User: How can a nanobody grip a site that mixes oily side chains, which favor burial, with charged and polar groups, which need water or a hydrogen-bond partner? The target is an ABM domain-containing protein from Actinomycetes.

Target sequence: MVMSMHWAEATPEQYDTVRDAVRWEEIPAAGGQMHVAWFDAQGLHVTDVWESQQAFETFFAERLAPAIQKAGITGAPDTSFHPLHRRHIAPDVSGAA

Starting nanobody: EVQLLESGGGEVQPGGSLRLSCAASGFSILFAHLSWYRQAPGKQREWVSTISYDGSTDYAESVKGRFTISRDNAKNTLYLQMSSLRAEDTAVYYCAAGSIFTKSSSRKQPDAYKYWGQGTLVTVKP

The predicted pose of the binder on its target:
Amino acid sequence: MVMSMHWAEATPEQYDTVRDAVRWEEIPAAGGQMHVAWFDAQGLHVTDVWESQQAFETFFAERLAPAIQKAGITGAPDTSFHPLHRRHIAPDVSGAA
Amino acid sequence: EVQLLESGGGEVQPGGSLRLSCAASGFSILFAHLSWYRQAPGKQREWVSTISYDGSTDYAESVKGRFTISRDNAKNTLYLQMSSLRAEDTAVYYCAAGSIFTKSSSRKQPDAYKYWGQGTLVTVKP
């Protein structure tokens, strides 16, 4: 499952606060496979790959949302979910950046 | 562990008032749609009221003007203020929480909700 998510009001500092609080790189989310995040003039953009939408929703409700609230992020994300067609990772790409 | 826990049920005279609470633990209600359902003896579980993540509310026709749903995201708690209670309000009351990501045709449908409480009994006596 591929997830696309956009947070119009999230900043790089707020993203880093949430990442530091949740520690998803050290304590992996069950069913989480890939996470890509970037910023532009329209805010935070996230593309994830998950085993299932249910796995993402569980992580979001139990670990992510409490940290988002503490970081002061307001508004709900604009989110869409799509079937995974194909995943490929270049052989020399590993770990978190 | 993930849990919804209702409280505040009890016995009350017709025309009386009760306030139900539903405390969530193990997950955040911040981005959840929250509902109350009830089940009278020998009847199917029925939808009572919903409060959306953005605070908007909706009520079953049978309770409009008598019941008020509310939420306190900081306390991770859902409420139902019941007034002008009638004998037909006697039921076990359940709270339910559904993610803003859950696809459903209606928030009145049970499949919109991932988490359910165990229920609290409200009895309206003659």

Expert: It has to cover the nonpolar surface closely without stranding the polar groups. All structures and binding effects here are a model's predictions, with no experiment behind them. Numbering runs sequentially along each chain, not by an antibody scheme. Each variant is built from and compared with the reference, the best design so far.

User: What does Thr102Val do in the binder's CDR3 loop, where threonine only grazes target Glu57?

Expert: Computed binding is essentially unchanged, so the starting design remains the reference. Valine finds no lasting contact, while binder Tyr115 gains a hydrogen bond to target Glu62. The threonine hydroxyl seems to add little in this design.

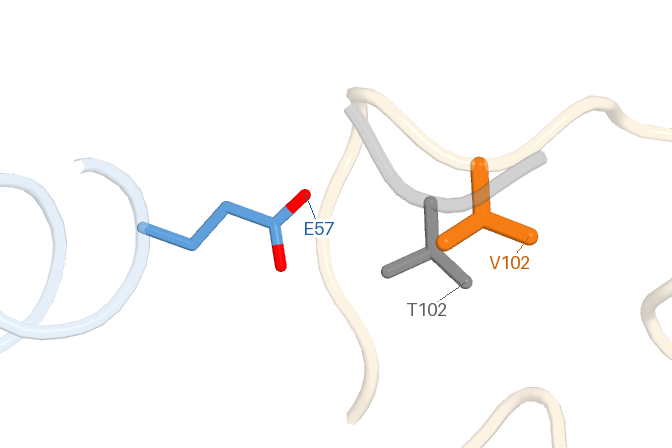
Thr102Val beside target Glu57, with the old side chain gray, the new one orange and target residues blue. Here and below, any dashes link polar atoms that lie close in one sampled model; the text follows the consensus of the predictions, so the two can differ.

User: What about Leu30Ile with Phe101Tyr? Leu30, in CDR1, touches target Gln69. Phe101 lies against target Met5, Phe56, Glu57, Phe60, Pro77, Thr79 and Phe81, and its backbone hydrogen-bonds to Gln53.

Expert: The predicted loss is large. No reliable binding geometry emerges. A hydroxyl may be hard to accommodate in that mostly nonpolar pocket, though either mutation could be responsible.

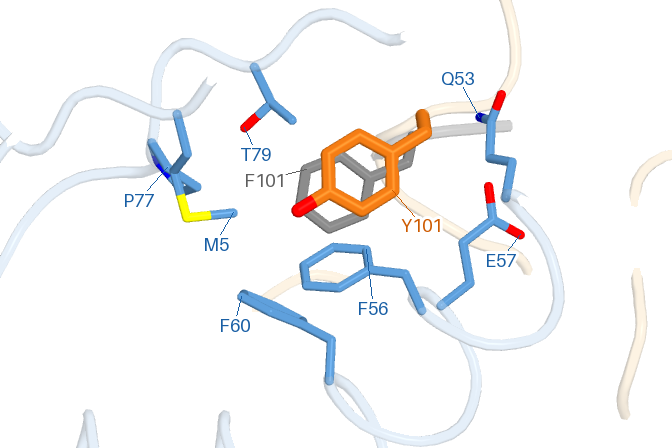
Phe101Tyr among target Met5, Gln53, Phe56, Glu57, Phe60, Pro77 and Thr79.

User: And Ile100Ala, in CDR3? Isoleucine just brushes target Ala76 and Pro77.

Expert: Computed binding goes down. Alanine holds no contact, and binder Phe101 loses target Pro77, although binder Tyr115 gains a hydrogen bond to target Glu62. Bulk here may help seat the neighboring ring.

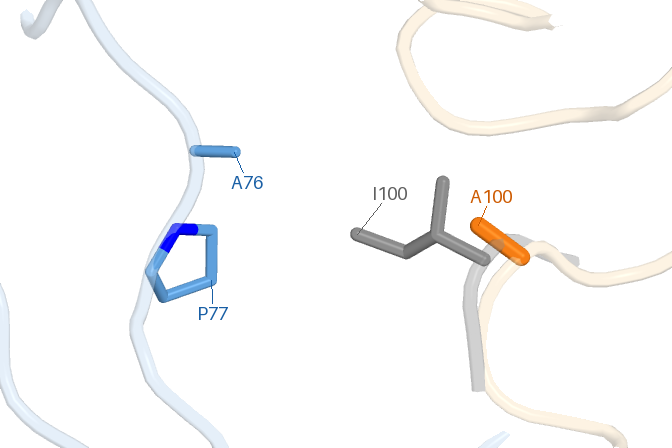
Ile100Ala near target Ala76 and Pro77.

User: Suppose Phe101Leu changes the pocket residue, while Tyr115Phe changes a CDR3 residue that skims target Ala61 and Glu62?

Expert: This variant is predicted to bind worse. Its placement is uncertain, so its contacts cannot be read. Leucine is hydrophobic but may fill the pocket less fully than a flat ring, and losing the tyrosine hydroxyl could also matter.

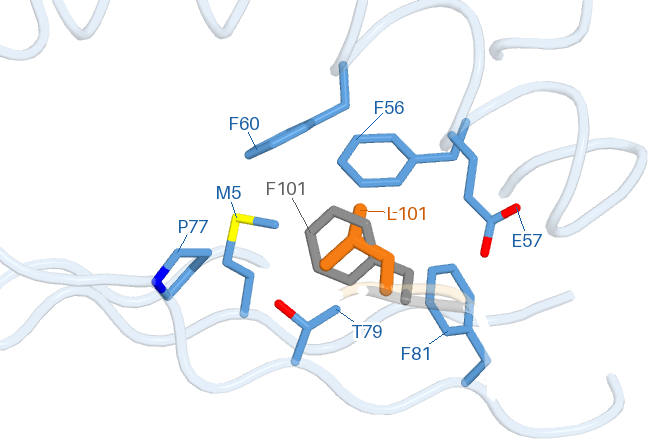
Phe101Leu amid target Met5, Phe56, Glu57, Phe60, Pro77, Thr79 and Phe81.

User: How does Phe101Thr fare alone, in that same pocket?

Expert: It is expected to be a far weaker binder, and the complex has no dependable arrangement. Small, polar threonine probably leaves the pocket mostly empty. This single mutation points directly to the importance of the phenylalanine.

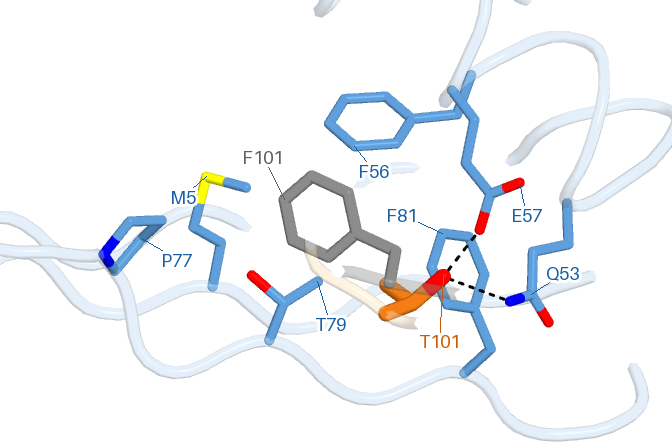
Phe101Thr with target Met5, Gln53, Phe56, Glu57, Pro77, Thr79 and Phe81.

User: What happens with Ser28Thr in CDR1? Serine shares a backbone-to-backbone hydrogen bond with target Ala61 and rests against Ala65 and Pro66.

Expert: The variant is predicted to bind more weakly. Of those contacts, only Ala65 survives. The added methyl group may keep the loop from approaching the target helix closely enough for the backbones to pair.

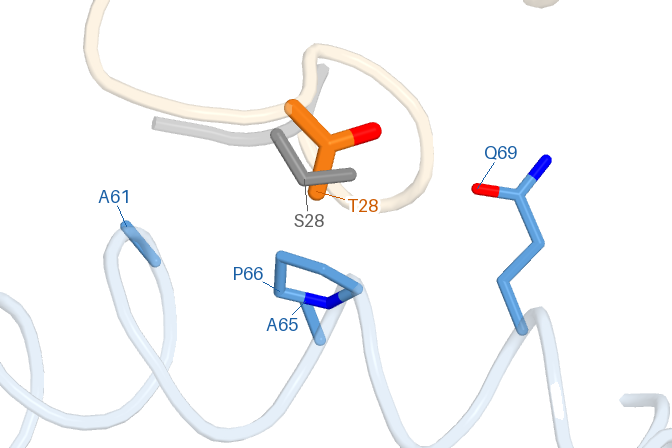
Ser28Thr beside target Ala61, Ala65, Pro66 and Gln69.

User: What about Phe31Tyr with Lys114His? Phe31, in CDR1, contacts target Trp7, Phe60, Ala65, Ile68, Ala76 and Pro77. Lys114, in CDR3, hydrogen-bonds to target Thr58.

Expert: Computed binding goes up, and this becomes the reference. Tyrosine keeps the ring's contacts and adds a hydrogen bond to the backbone of target Gly75. Histidine hydrogen-bonds to target Glu57, which binder Ser99 now touches too. The new hydroxyl plausibly helps by finding a partner without disturbing the packing, but neither mutation can be credited alone.

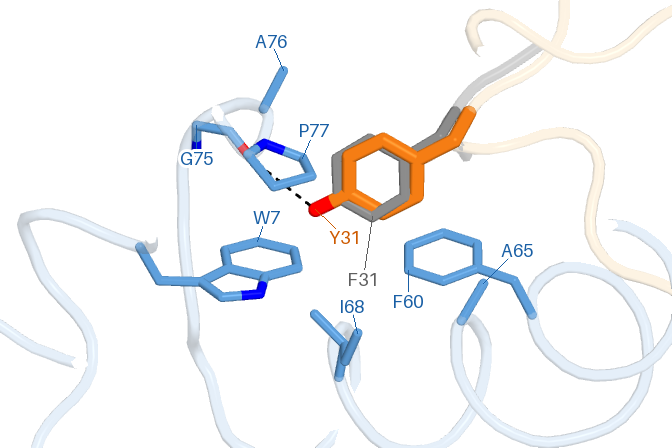
Phe31Tyr among target Trp7, Phe60, Ala65, Ile68, Gly75, Ala76 and Pro77.

User: And Ser28Met with Thr102Arg? In this reference, Ser28 bonds to target Ala61 and touches Pro66, while Thr102 hydrogen-bonds to target Glu57.

Expert: That pair brings a predicted loss. Arginine forms a salt bridge with target Glu57, and methionine reaches Ala65, Pro66 and Gln69, but the backbone bond disappears. Binder Phe27 and Leu30 also lose their contacts, though binder Ile100 gains target Pro77. A displaced CDR1 may cost more than the salt bridge returns.

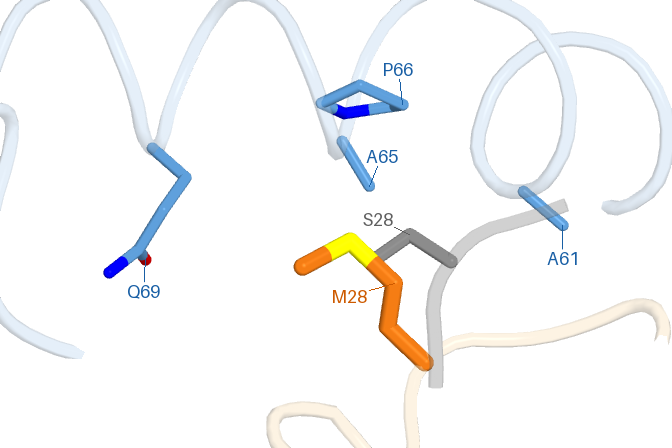
Ser28Met alongside target Ala61, Ala65, Pro66 and Gln69.

User: What does Leu30Thr do, where leucine leans on target Gln69?

Expert: It is predicted to bind worse. Threonine hydrogen-bonds to that glutamine, and binder Ser28 picks up target Ala65. A hydrogen bond competing with water is probably worth less here than leucine's nonpolar contact.

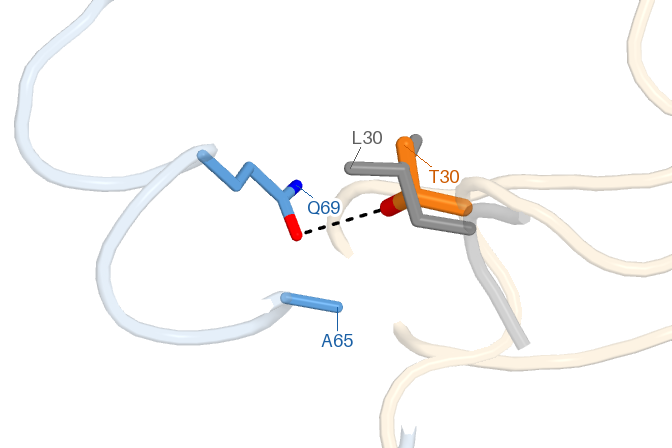
Leu30Thr near target Ala65 and Gln69.

User: How about Tyr31Met with Lys108Arg? Tyr31 covers the patch around target Trp7 and bonds to Gly75, while Lys108, in CDR3, has no stable target contact.

Expert: Computed binding falls. Methionine retains only target Trp7, Phe60 and Ala76, and arginine stays unengaged. Binder His114 loses its bond to target Glu57, while binder Leu30 gains target Ala65. The missing ring and hydroxyl are the likelier cause.

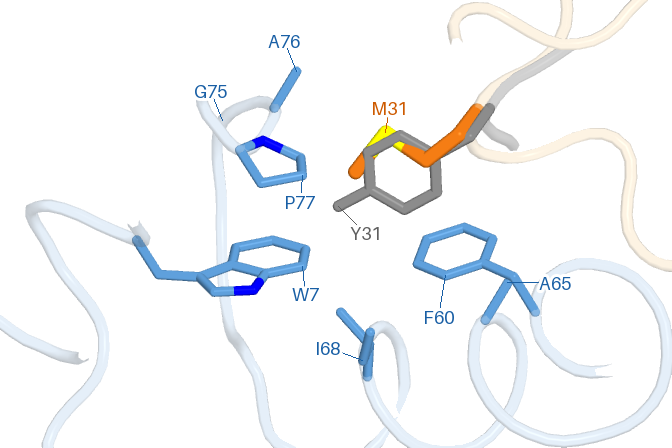
Tyr31Met with target Trp7, Phe60, Ala65, Ile68, Gly75, Ala76 and Pro77.

User: What comes of Phe27Ile with Tyr115His? Phe27, in CDR1, lies on target Ala61 and Glu62, and Tyr115 hydrogen-bonds to that glutamate.

Expert: The variant is predicted to bind much more weakly. It cannot be placed with confidence. Isoleucine may cover the helix poorly, and the shorter histidine may miss the glutamate, but their effects cannot be separated.

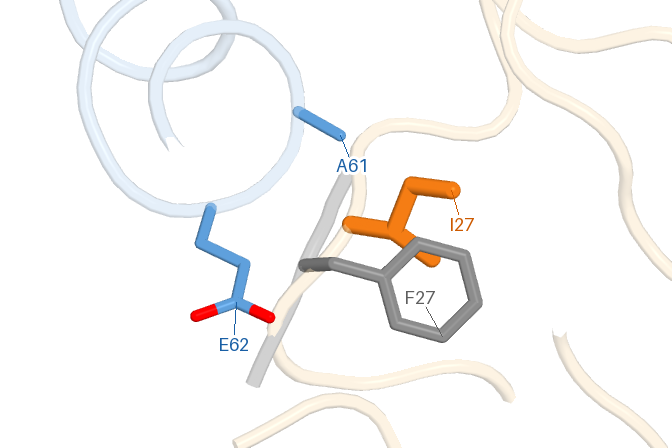
Phe27Ile, overlaid on the earlier design's pose, beside target Ala61 and Glu62.

User: And Ser28Ala with Leu30Gly, where serine meets target Ala61 and Pro66, and leucine meets Gln69?

Expert: Computed binding drops sharply. There is no trustworthy structure to explain why. Glycine removes the leucine side chain and adds flexibility, which could unsettle CDR1, and the lost serine hydroxyl may contribute.

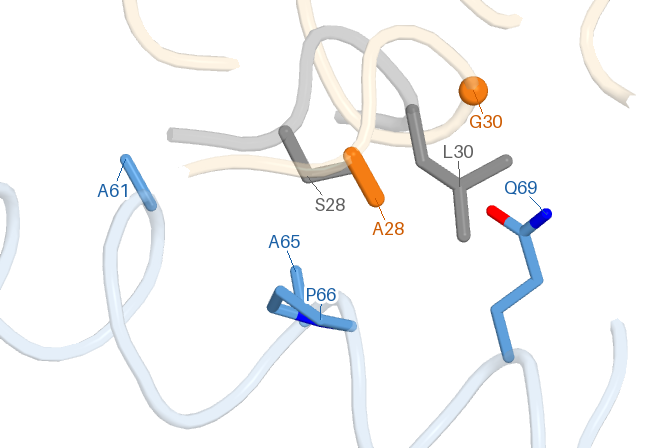
Ser28Ala and Leu30Gly near target Ala61, Ala65, Pro66 and Gln69.

User: What about Ile100Met with Lys108Arg? Isoleucine now only grazes target Ala76, and the lysine still lacks a steady partner.

Expert: This variant is predicted to bind more tightly, and both mutations enter the reference. Methionine settles against target Pro77, and binder Ser28 gains target Ala65. Arginine again makes no lasting contact, so methionine's longer, flexible chain is the likelier explanation, though its effect is not isolated.

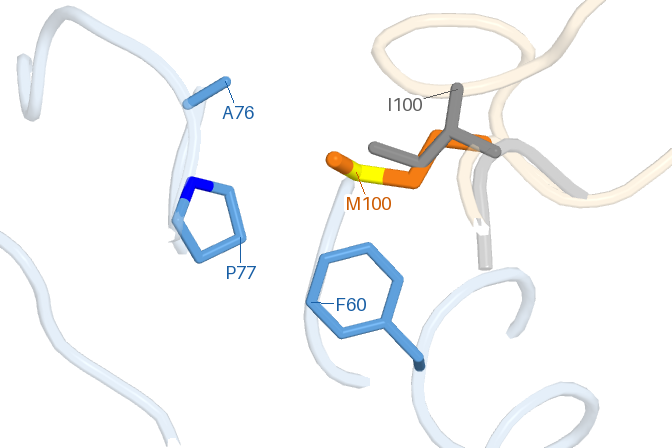
Ile100Met beside target Phe60, Ala76 and Pro77.

User: How do Lys103Pro and His114Leu fare together in CDR3? Lys103 has no regular contact, and His114 now lightly touches target Gln54 and Glu57.

Expert: The result is expected to be a weaker binder. Yet leucine contacts both target residues, binder Ser99 hydrogen-bonds to target Glu57, and binder Tyr115 presses against target Glu62. These contacts do not explain the outcome, although proline might strain the loop.

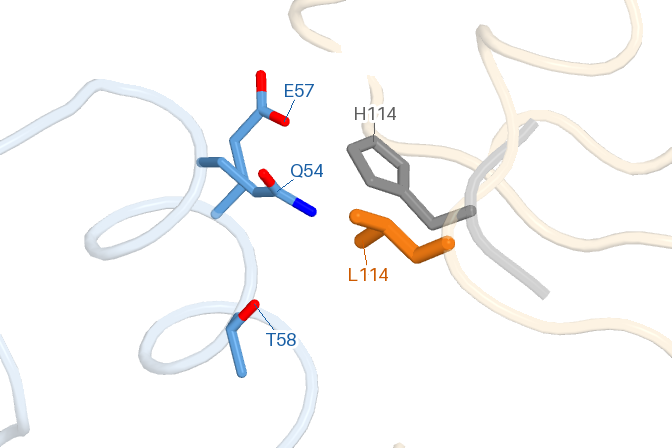
His114Leu with target Gln54, Glu57 and Thr58.

User: And Ser28Leu with Ser99Ile? Ser28 bonds to target Ala61 and touches Ala65 and Pro66, while Ser99, in CDR3, sits against target Glu57.

Expert: There is a large predicted loss, with no convincing bound arrangement. Either larger side chain could crowd the interface. Crowding at binder position 28 would fit the threonine and methionine variants.

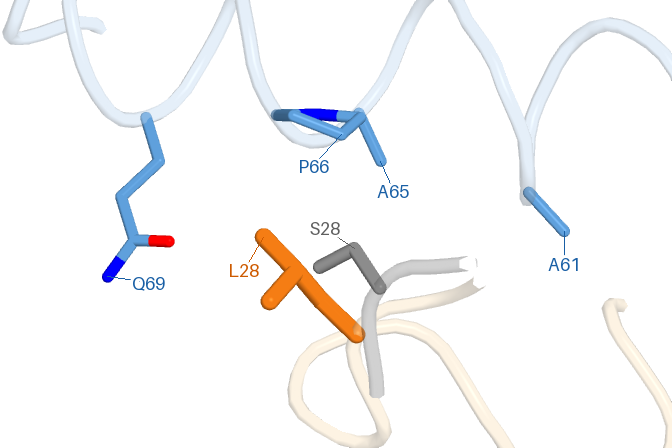
Ser28Leu beside target Ala61, Ala65, Pro66 and Gln69.

User: What does Ala32Met do in CDR1, where alanine has no consistent target contact?

Expert: It gives a predicted gain and becomes the reference. The new methionine reaches target Ala61, probably filling space that alanine leaves open. Binder Met100 shifts from target Pro77 to Ala76, and Val2 in the binder's framework loses target Glu62.

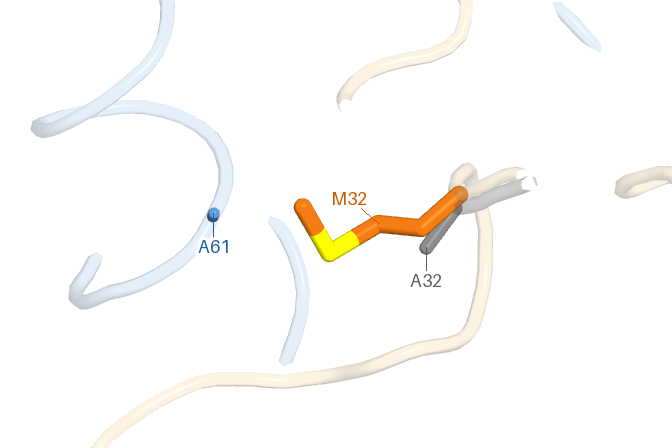
Ala32Met next to target Ala61.

User: Which design is best overall?

Expert: This last reference, carrying Phe31Tyr, Ala32Met, Ile100Met, Lys108Arg and Lys114His. It is predicted to bind far better than the start, and its interface is modelled with confidence.

Final sequence: EVQLLESGGGEVQPGGSLRLSCAASGFSILYMHLSWYRQAPGKQREWVSTISYDGSTDYAESVKGRFTISRDNAKNTLYLQMSSLRAEDTAVYYCAAGSMFTKSSSRRQPDAYHYWGQGTLVTVKP

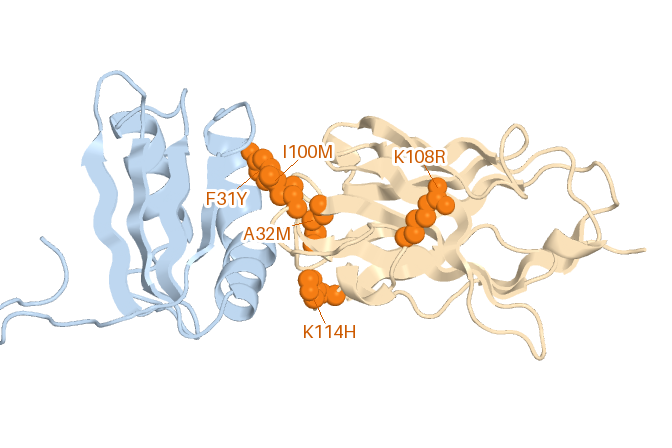
The whole final complex, with the target pale blue, the binder pale orange and side chains that differ from the start as orange spheres.

User: So what does this target want from a binder?

Expert: The predictions favor two aromatic anchors on the binder: phenylalanine at 101, in the pocket around target Phe56 and Phe60, and tyrosine at 31, covering target Trp7 and bonding to the Gly75 backbone. Around them, they favor nonpolar reach from binder Leu30, Met32 and Met100, and serine at 28 for close backbone pairing with target Ala61. They also support keeping binder Phe27 and Tyr115 at target Glu62, and small binder Ser99 at target Glu57, though that evidence comes from paired mutations.

They argue against shrinking either anchor, enlarging Ser28 or trimming positions 30 and 100, and probably against a hydroxyl at 101. An added hydrogen bond or salt bridge is not expected to help when it costs existing nonpolar contact or backbone pairing.